# Mutants of an antibody Fv designed against a DUF3263 domain-containing protein

The target is a DUF3263 domain-containing protein from Pseudomonadota.

Target sequence (residues cited without a prefix): MSSKEVNNARKQAHQADAELNLHLEIFGDGLAKERGWKYLLGIDAIRYYLMQKHHWTPAQLRAMSYEDLRFAMTEEIQSSTAPRDAI

Starting Fv (heavy chain H: and light chain L:, each numbered sequentially): VH: QVQLVQSGAEVKKPGSSVKVSCKASGYNFSNKFINWVRQAPGQGLEYLGIILPRINLTNYNEKFKGRVTITADKSTSTAYMELSSLRSEDTAVYYCARLVAYDFDNEENSDVWGQGTMVTVSS VL: DVVMTQSPLSLPVTLGQPASISCRSSQSLLYVPGIEALYWFQQRPGQSPRRLIYQASYRDSGVPDRFSGSGSGTDFTLKISRVEAEDVGVYYCMQALHEPVTFGQGTKLEIK

Here is the predicted structure of the unmutated complex.
Amino acid sequence: MSSKEVNNARKQAHQADAELNLHLEIFGDGLAKERGWKYLLGIDAIRYYLMQKHHWTPAQLRAMSYEDLRFAMTEEIQSSTAPRDAI
Amino acid sequence: QVQLVQSGAEVKKPGSSVKVSCKASGYNFSNKFINWVRQAPGQGLEYLGIILPRINLTNYNEKFKGRVTITADKSTSTAYMELSSLRSEDTAVYYCARLVAYDFDNEENSDVWGQGTMVTVSS
Amino acid sequence: DVVMTQSPLSLPVTLGQPASISCRSSQSLLYVPGIEALYWFQQRPGQSPRRLIYQASYRDSGVPDRFSGSGSGTDFTLKISRVEAEDVGVYYCMQALHEPVTFGQGTKLEIK
């Protein structure tokens, strides 16, 4: 592969990661709306949900990357039909 | 009942490594963090790191990041902490602990500590 | 690292009298409204630590009601309303909001 082709592939991978992270934040917004949380949105809603479910500490939750948080939310995301329309 | 049972005391020479085991029983090992904490003789508590076995997530205190490795074996419900390049100041009791954010009156979700493992580093 | 500062470091107390231990953090421990990531532990002589208080003010199961925690933000207090002989040991505060998790230096409670 040429260096231009390699850099294009890297760029596309970064964009895909950003889209996955955005989808997780939008899922967090939907979760917050369902639960009536007014000040916990996006990734903060995801962390708070996981604290309630698993009793993980805030430090433990903050140590989790977006990828880790997405993996921990696998069953919730797979069982949900919303929010496809967010993107 | 929930228990954490650690391996026995060890005497090590400087520059060697030690691996302490922590066997869990009475709960779903995969879904709870195991924390590692040490206490030098007559001193306070010092955090080493964590593991969440289900996803093999580890996070280490930066002070120890080059020397500490935390692993888990889900098939035996056992966590391990390995400390390399041992020095005399690593002499301490090493604890594993399942620490949770809050407690309901449910033993499955309460705080649990191992009995501790004395590691002595001397020439 | 968040510095956790306990006061006093040595606390001689007469049986039946109150005791109070202060813990101050170098950064706020407020996670979300109503939840402080501050924990109190007791370590009796020769034993593993045992959690007494979670989230600044909630007692763990089986902890006597003479123990209470209070405070918010950066300033926290553990109180024992009437010290008993079994309360001898070292008390630690711990913060679990900021990486790495850090402990106070410990407060050694002794009977006069």

All structures and outcomes below are predictions from a structural model, plausible but not verified by experiment.

## 1. L:E99M

The L:E99M mutant, altered in CDR-L3, is predicted to bind more tightly than the starting design. Glutamate rests against target A63, whereas methionine contacts both A59 and A63. A flexible nonpolar chain probably suits these alanine methyl groups better than a carboxylate does. Elsewhere, H:N31 gains a hydrogen bond to target H54. This mutant becomes the baseline.

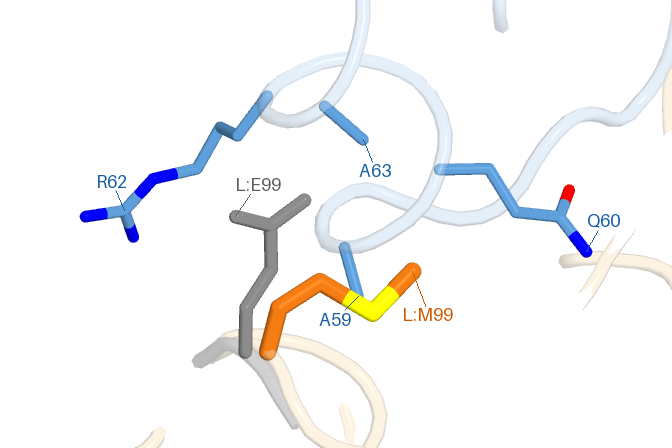
L:E99M with the old side chain in gray, the new one in orange, and target A59, Q60, R62 and A63 in blue. The close-ups each come from a single predicted structure, whose polar contacts are dashed; the discussion ignores those that don't recur across predictions.

## 2. H:N59F

In CDR-H2, H:N59F is predicted to be tolerated, with no clear gain. Asparagine lies against A63, but phenylalanine finds no consistent partner on the target. This suggests that the original contact contributes little. The baseline keeps asparagine.

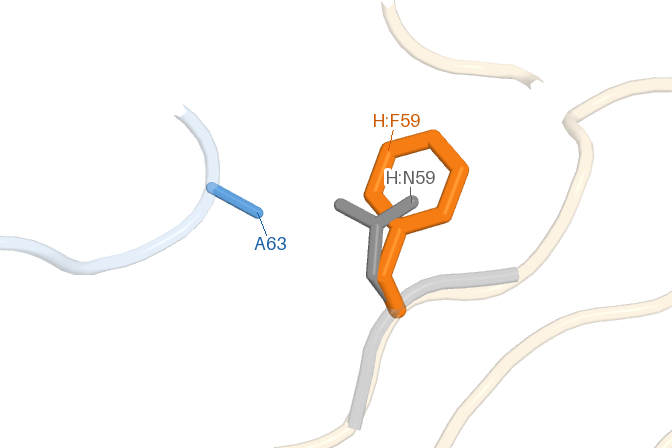
H:N59F shown with target A63.

## 3. H:V100Y

Predicted affinity decreases sharply with H:V100Y in CDR-H3. Valine sits against target H55, while the tyrosine mutant cannot be placed reliably on the target, so its contacts are unknown. One possibility is that the large ring does not fit a space suited to a compact, branched side chain. Valine is retained.

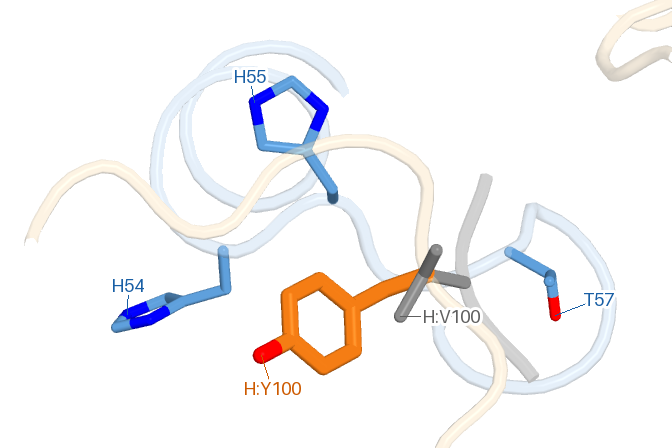
H:V100Y shown with target H54, H55 and T57.

## 4. H:L52Y

The CDR-H2 mutant H:L52Y is expected to be a weaker binder than the baseline. Both side chains contact W56, but with tyrosine present, H:N59 and L:M99 lose touch with A63. The bulkier ring may keep its place against the tryptophan only by shifting the neighboring interface. The mutation is dropped.

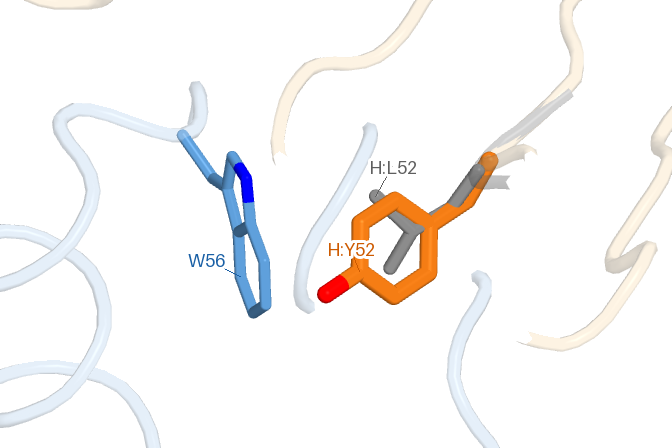
H:L52Y shown with target W56.

## 5. H:L57F

With H:L57F, also in CDR-H2, predicted affinity increases. Leucine contacts only M64, whereas phenylalanine spans A63, M64 and D68. Aromatic rings pair well with methionine, and the broader coverage plausibly explains the gain. In addition, H:R54 forms a hydrogen bond to the A72 backbone and L:M99 reaches Q60, although H:A101 loses contact with T57. The new baseline carries L:E99M and H:L57F.

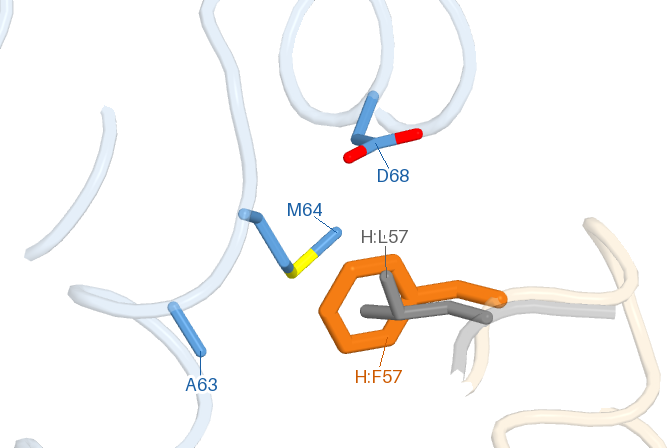
H:L57F shown with target A63, M64 and D68.

## 6. L:V32I

L:V32I in CDR-L1 leaves predicted affinity essentially unchanged. Isoleucine preserves the contact of valine with Y48 and extends to L40. Nearby, L:Y31 meets R62 and L:I35 meets M51, but the hydrogen bond from H:N31 to target H54 disappears. These gains and losses may cancel, and the baseline stands.

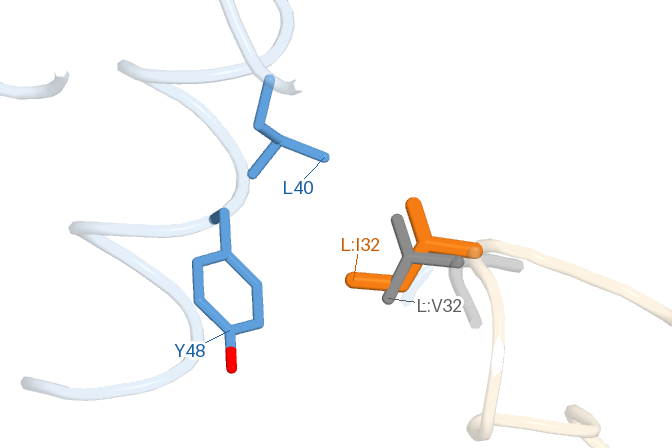
L:V32I shown with target L40 and Y48.

## 7. L:Y31Q

The CDR-L1 mutation L:Y31Q is predicted to be severely damaging. Glutamine still touches M51 and P58, as tyrosine does, and Q60 even gains a hydrogen bond from H:N35 and a contact with H:I50. The contacts alone therefore do not explain the loss. A flat aromatic face probably covers methionine and proline much better than a flexible polar amide can. Tyrosine stays.

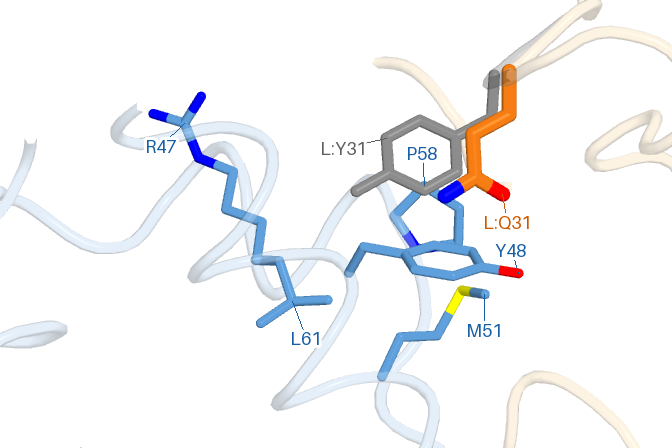
L:Y31Q shown with target R47, Y48, M51, P58 and L61.

## 8. L:M99L

The L:M99L mutant is predicted to bind more weakly than the baseline. Methionine at this CDR-L3 position contacts A59, Q60 and A63, while leucine keeps only the alanines. Since both residues are hydrophobic, the advantage of methionine seems to depend also on the reach of its unbranched chain. Methionine is kept.

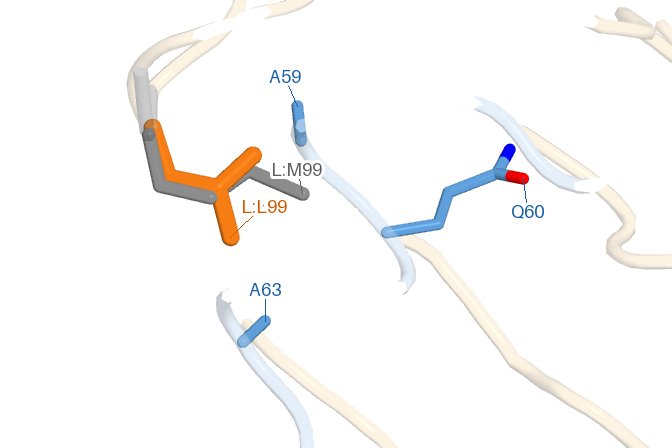
L:M99L shown with target A59, Q60 and A63.

## 9. L:V101Y

Predicted affinity decreases with L:V101Y in CDR-L3. Valine only grazes A59, whereas tyrosine lies against it and forms hydrogen bonds to T57 and Q60. However, L:L97 no longer rests against R62. Fitting the large ring may strain the loop, and the new hydrogen bonds may not repay the cost of removing water from the polar groups. The mutation is not adopted.

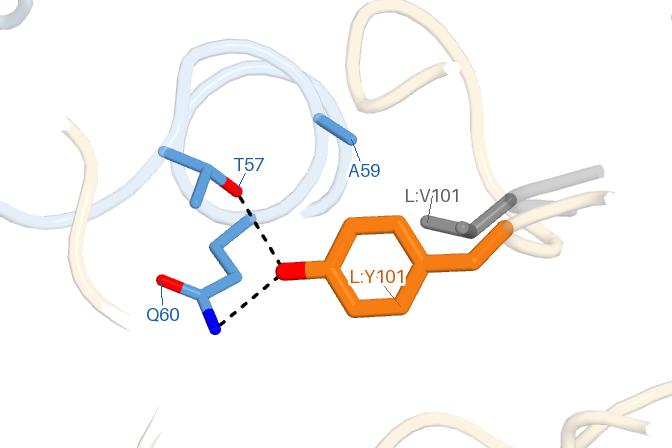
L:V101Y shown with target T57, A59 and Q60.

## 10. H:Y102R

The CDR-H3 mutant H:Y102R is expected to bind about as well as the baseline. Tyrosine donates a hydrogen bond to the Q52 backbone and leans on target H55. Arginine instead bonds to H55 through its own backbone, and H:I50 gains contact with Q60. The exchange appears roughly even, so tyrosine remains.

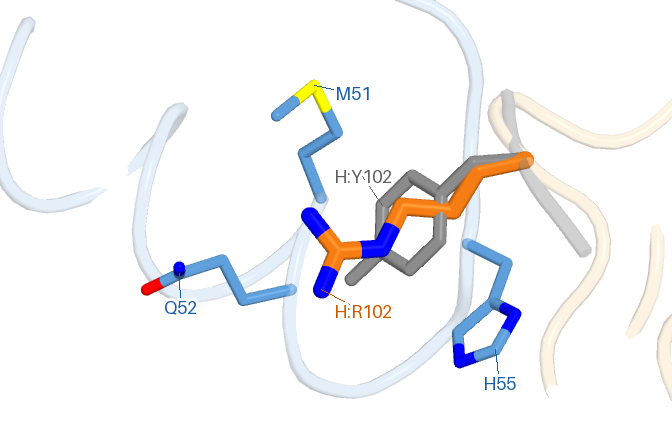
H:Y102R shown with target M51, Q52 and H55.

## 11. L:A96S

L:A96S in CDR-L3 is predicted to be tolerated without benefit. Serine preserves the contact with T57 and the backbone-to-backbone hydrogen bond with A59. It adds a hydrogen bond to T57, which also regains contact with H:A101. The hydroxyl may simply trade a bond to water for a comparable bond to the target. Alanine is retained.

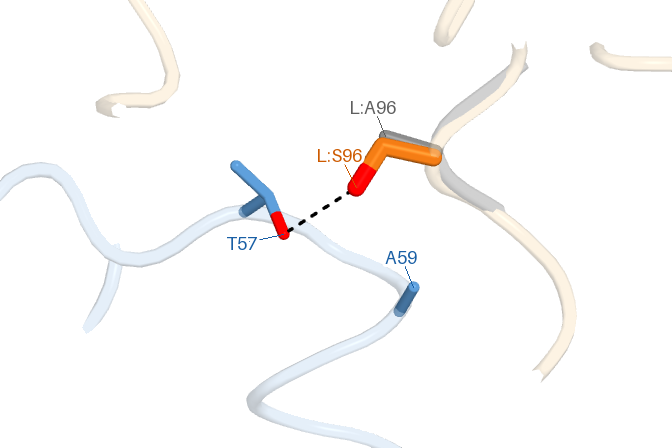
L:A96S shown with target T57 and A59.

## 12. H:I50A

The CDR-H2 mutant H:I50A is expected to be a stronger binder than the baseline. Neither isoleucine nor alanine does more than brush Q60, so the effect is probably indirect. H:N35 gains a hydrogen bond to Q60, while L:M99 loses contact with A63. Removing bulk may give the glutamine room to settle among polar partners. H:I50A joins L:E99M and H:L57F in the baseline.

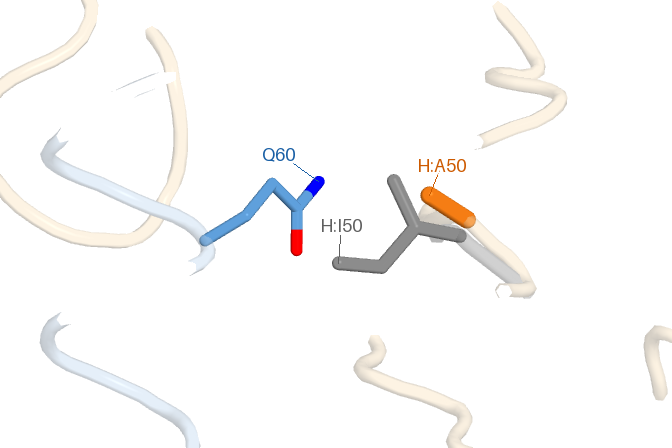
H:I50A shown with target Q60.

## 13. L:V32I

Repeated on the updated baseline, L:V32I again has little effect on predicted affinity. Valine now contacts both L40 and Y48, and isoleucine meets the same residues. The extra carbon apparently has nothing useful to add, and valine stays.

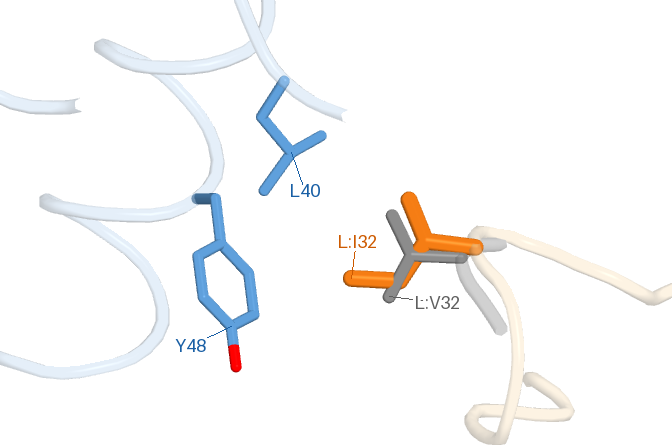
L:V32I shown with target L40 and Y48.

## 14. L:L97I

In CDR-L3, L:L97I is predicted to be neutral. Both isomers lie against R62 and form a hydrogen bond to it through their backbone. L:Y31 and L:H98 gain contacts with R62, while L:P33 loses contact with Y39. The position of the side-chain branch seems unimportant here, and the baseline is unchanged.

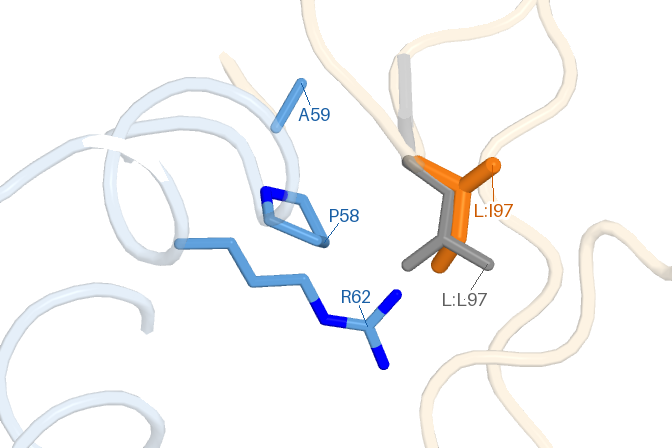
L:L97I shown with target P58, A59 and R62.

## 15. H:F57Y

The H:F57Y mutant is predicted to bind about as tightly as the baseline. At this CDR-H2 position, tyrosine keeps M64 and D68 but gives up A63, which L:M99 picks up. The contacts of H:I55 with D68 and of L:P33 with Y39 are lost. The shared aromatic ring is probably what matters, with no net benefit from the hydroxyl. Phenylalanine is kept.

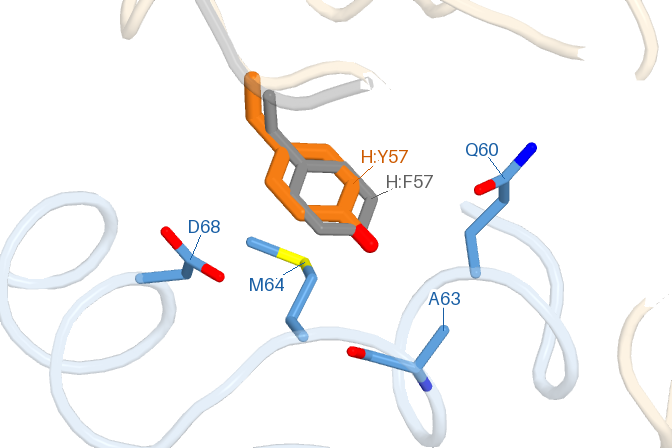
H:F57Y shown with target Q60, A63, M64 and D68.

## 16. H:F104L

Predicted affinity holds steady with H:F104L in CDR-H3. Leucine takes over the contact of phenylalanine with target H55, while L:P33 loses touch with Y39. Nonpolar bulk appears sufficient at this position, whether aromatic or not. The mutation is not carried forward.

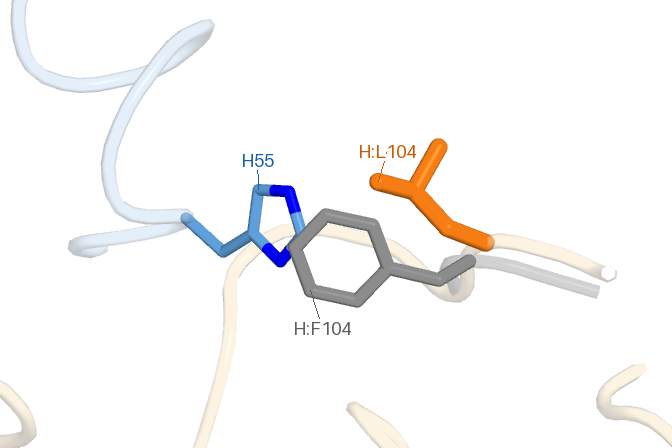
H:F104L shown with target H55.

## 17. L:L97N

L:L97N in CDR-L3 is predicted to be tolerated, with no clear advantage. Asparagine keeps the hydrogen bond from its backbone to R62 and replaces the nonpolar contact of leucine with a side-chain hydrogen bond. L:A37 gains contact with P58 and L:H98 with R62, while L:P33 loses Y39. The similar outcomes for leucine, isoleucine and asparagine suggest that the backbone bond matters more than the side chain. Leucine remains.

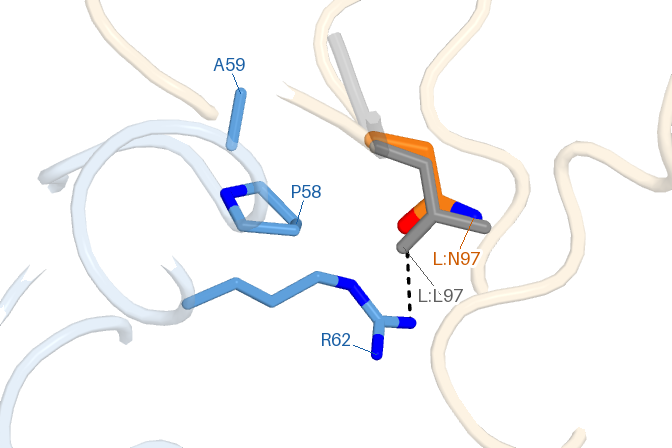
L:L97N shown with target P58, A59 and R62.

## Final design

The best design combines L:E99M, H:L57F and H:I50A. It is predicted to bind far more tightly than the starting Fv, and its interface is modelled with confidence.

Final sequence: VH: QVQLVQSGAEVKKPGSSVKVSCKASGYNFSNKFINWVRQAPGQGLEYLGAILPRINFTNYNEKFKGRVTITADKSTSTAYMELSSLRSEDTAVYYCARLVAYDFDNEENSDVWGQGTMVTVSS VL: DVVMTQSPLSLPVTLGQPASISCRSSQSLLYVPGIEALYWFQQRPGQSPRRLIYQASYRDSGVPDRFSGSGSGTDFTLKISRVEAEDVGVYYCMQALHMPVTFGQGTKLEIK

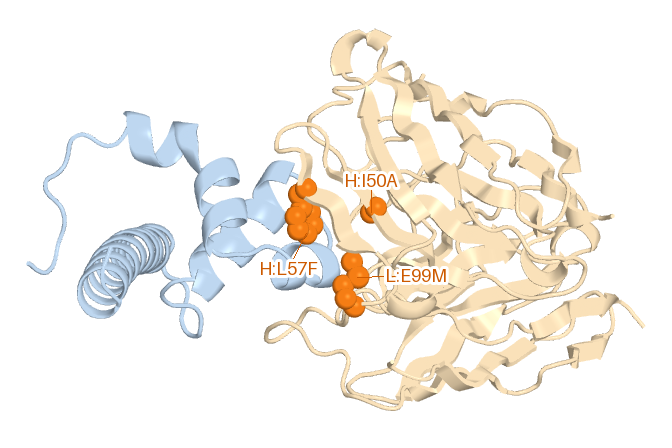
The whole final complex, with the target in pale blue, the binder in pale orange and the side chains that differ from the start as orange spheres.

## What the predictions favor for this target

The modelled interface centers on the target stretch from M51 to M64. CDR-H3 surrounds target H55, while H:F33 and H:L52 meet W56. The backbones of H:A101, L:A96 and L:L97 form hydrogen bonds with target H55, A59 and R62, respectively.

The predictions favor aromatic rings at H:57, over M64 and D68, and at L:31, against M51 and P58. At L:99, beside A59 and Q60, they prefer flexible methionine to glutamate or leucine. They also favor a small residue at H:50, probably to leave room for Q60, which forms hydrogen bonds with H:N35 and framework residue H:Y47. Positions H:59, H:102, H:104, L:32, L:96 and L:97 accept the tested replacements without a predicted gain.

The changes to avoid most, by these predictions, are replacing compact H:V100 with tyrosine and exchanging the L:Y31 ring for glutamine. Aliphatic residues are also preferred to tyrosine at H:52 and L:101. Across these mutants, fitting the available space appears to count for more than adding contacts or hydrogen bonds.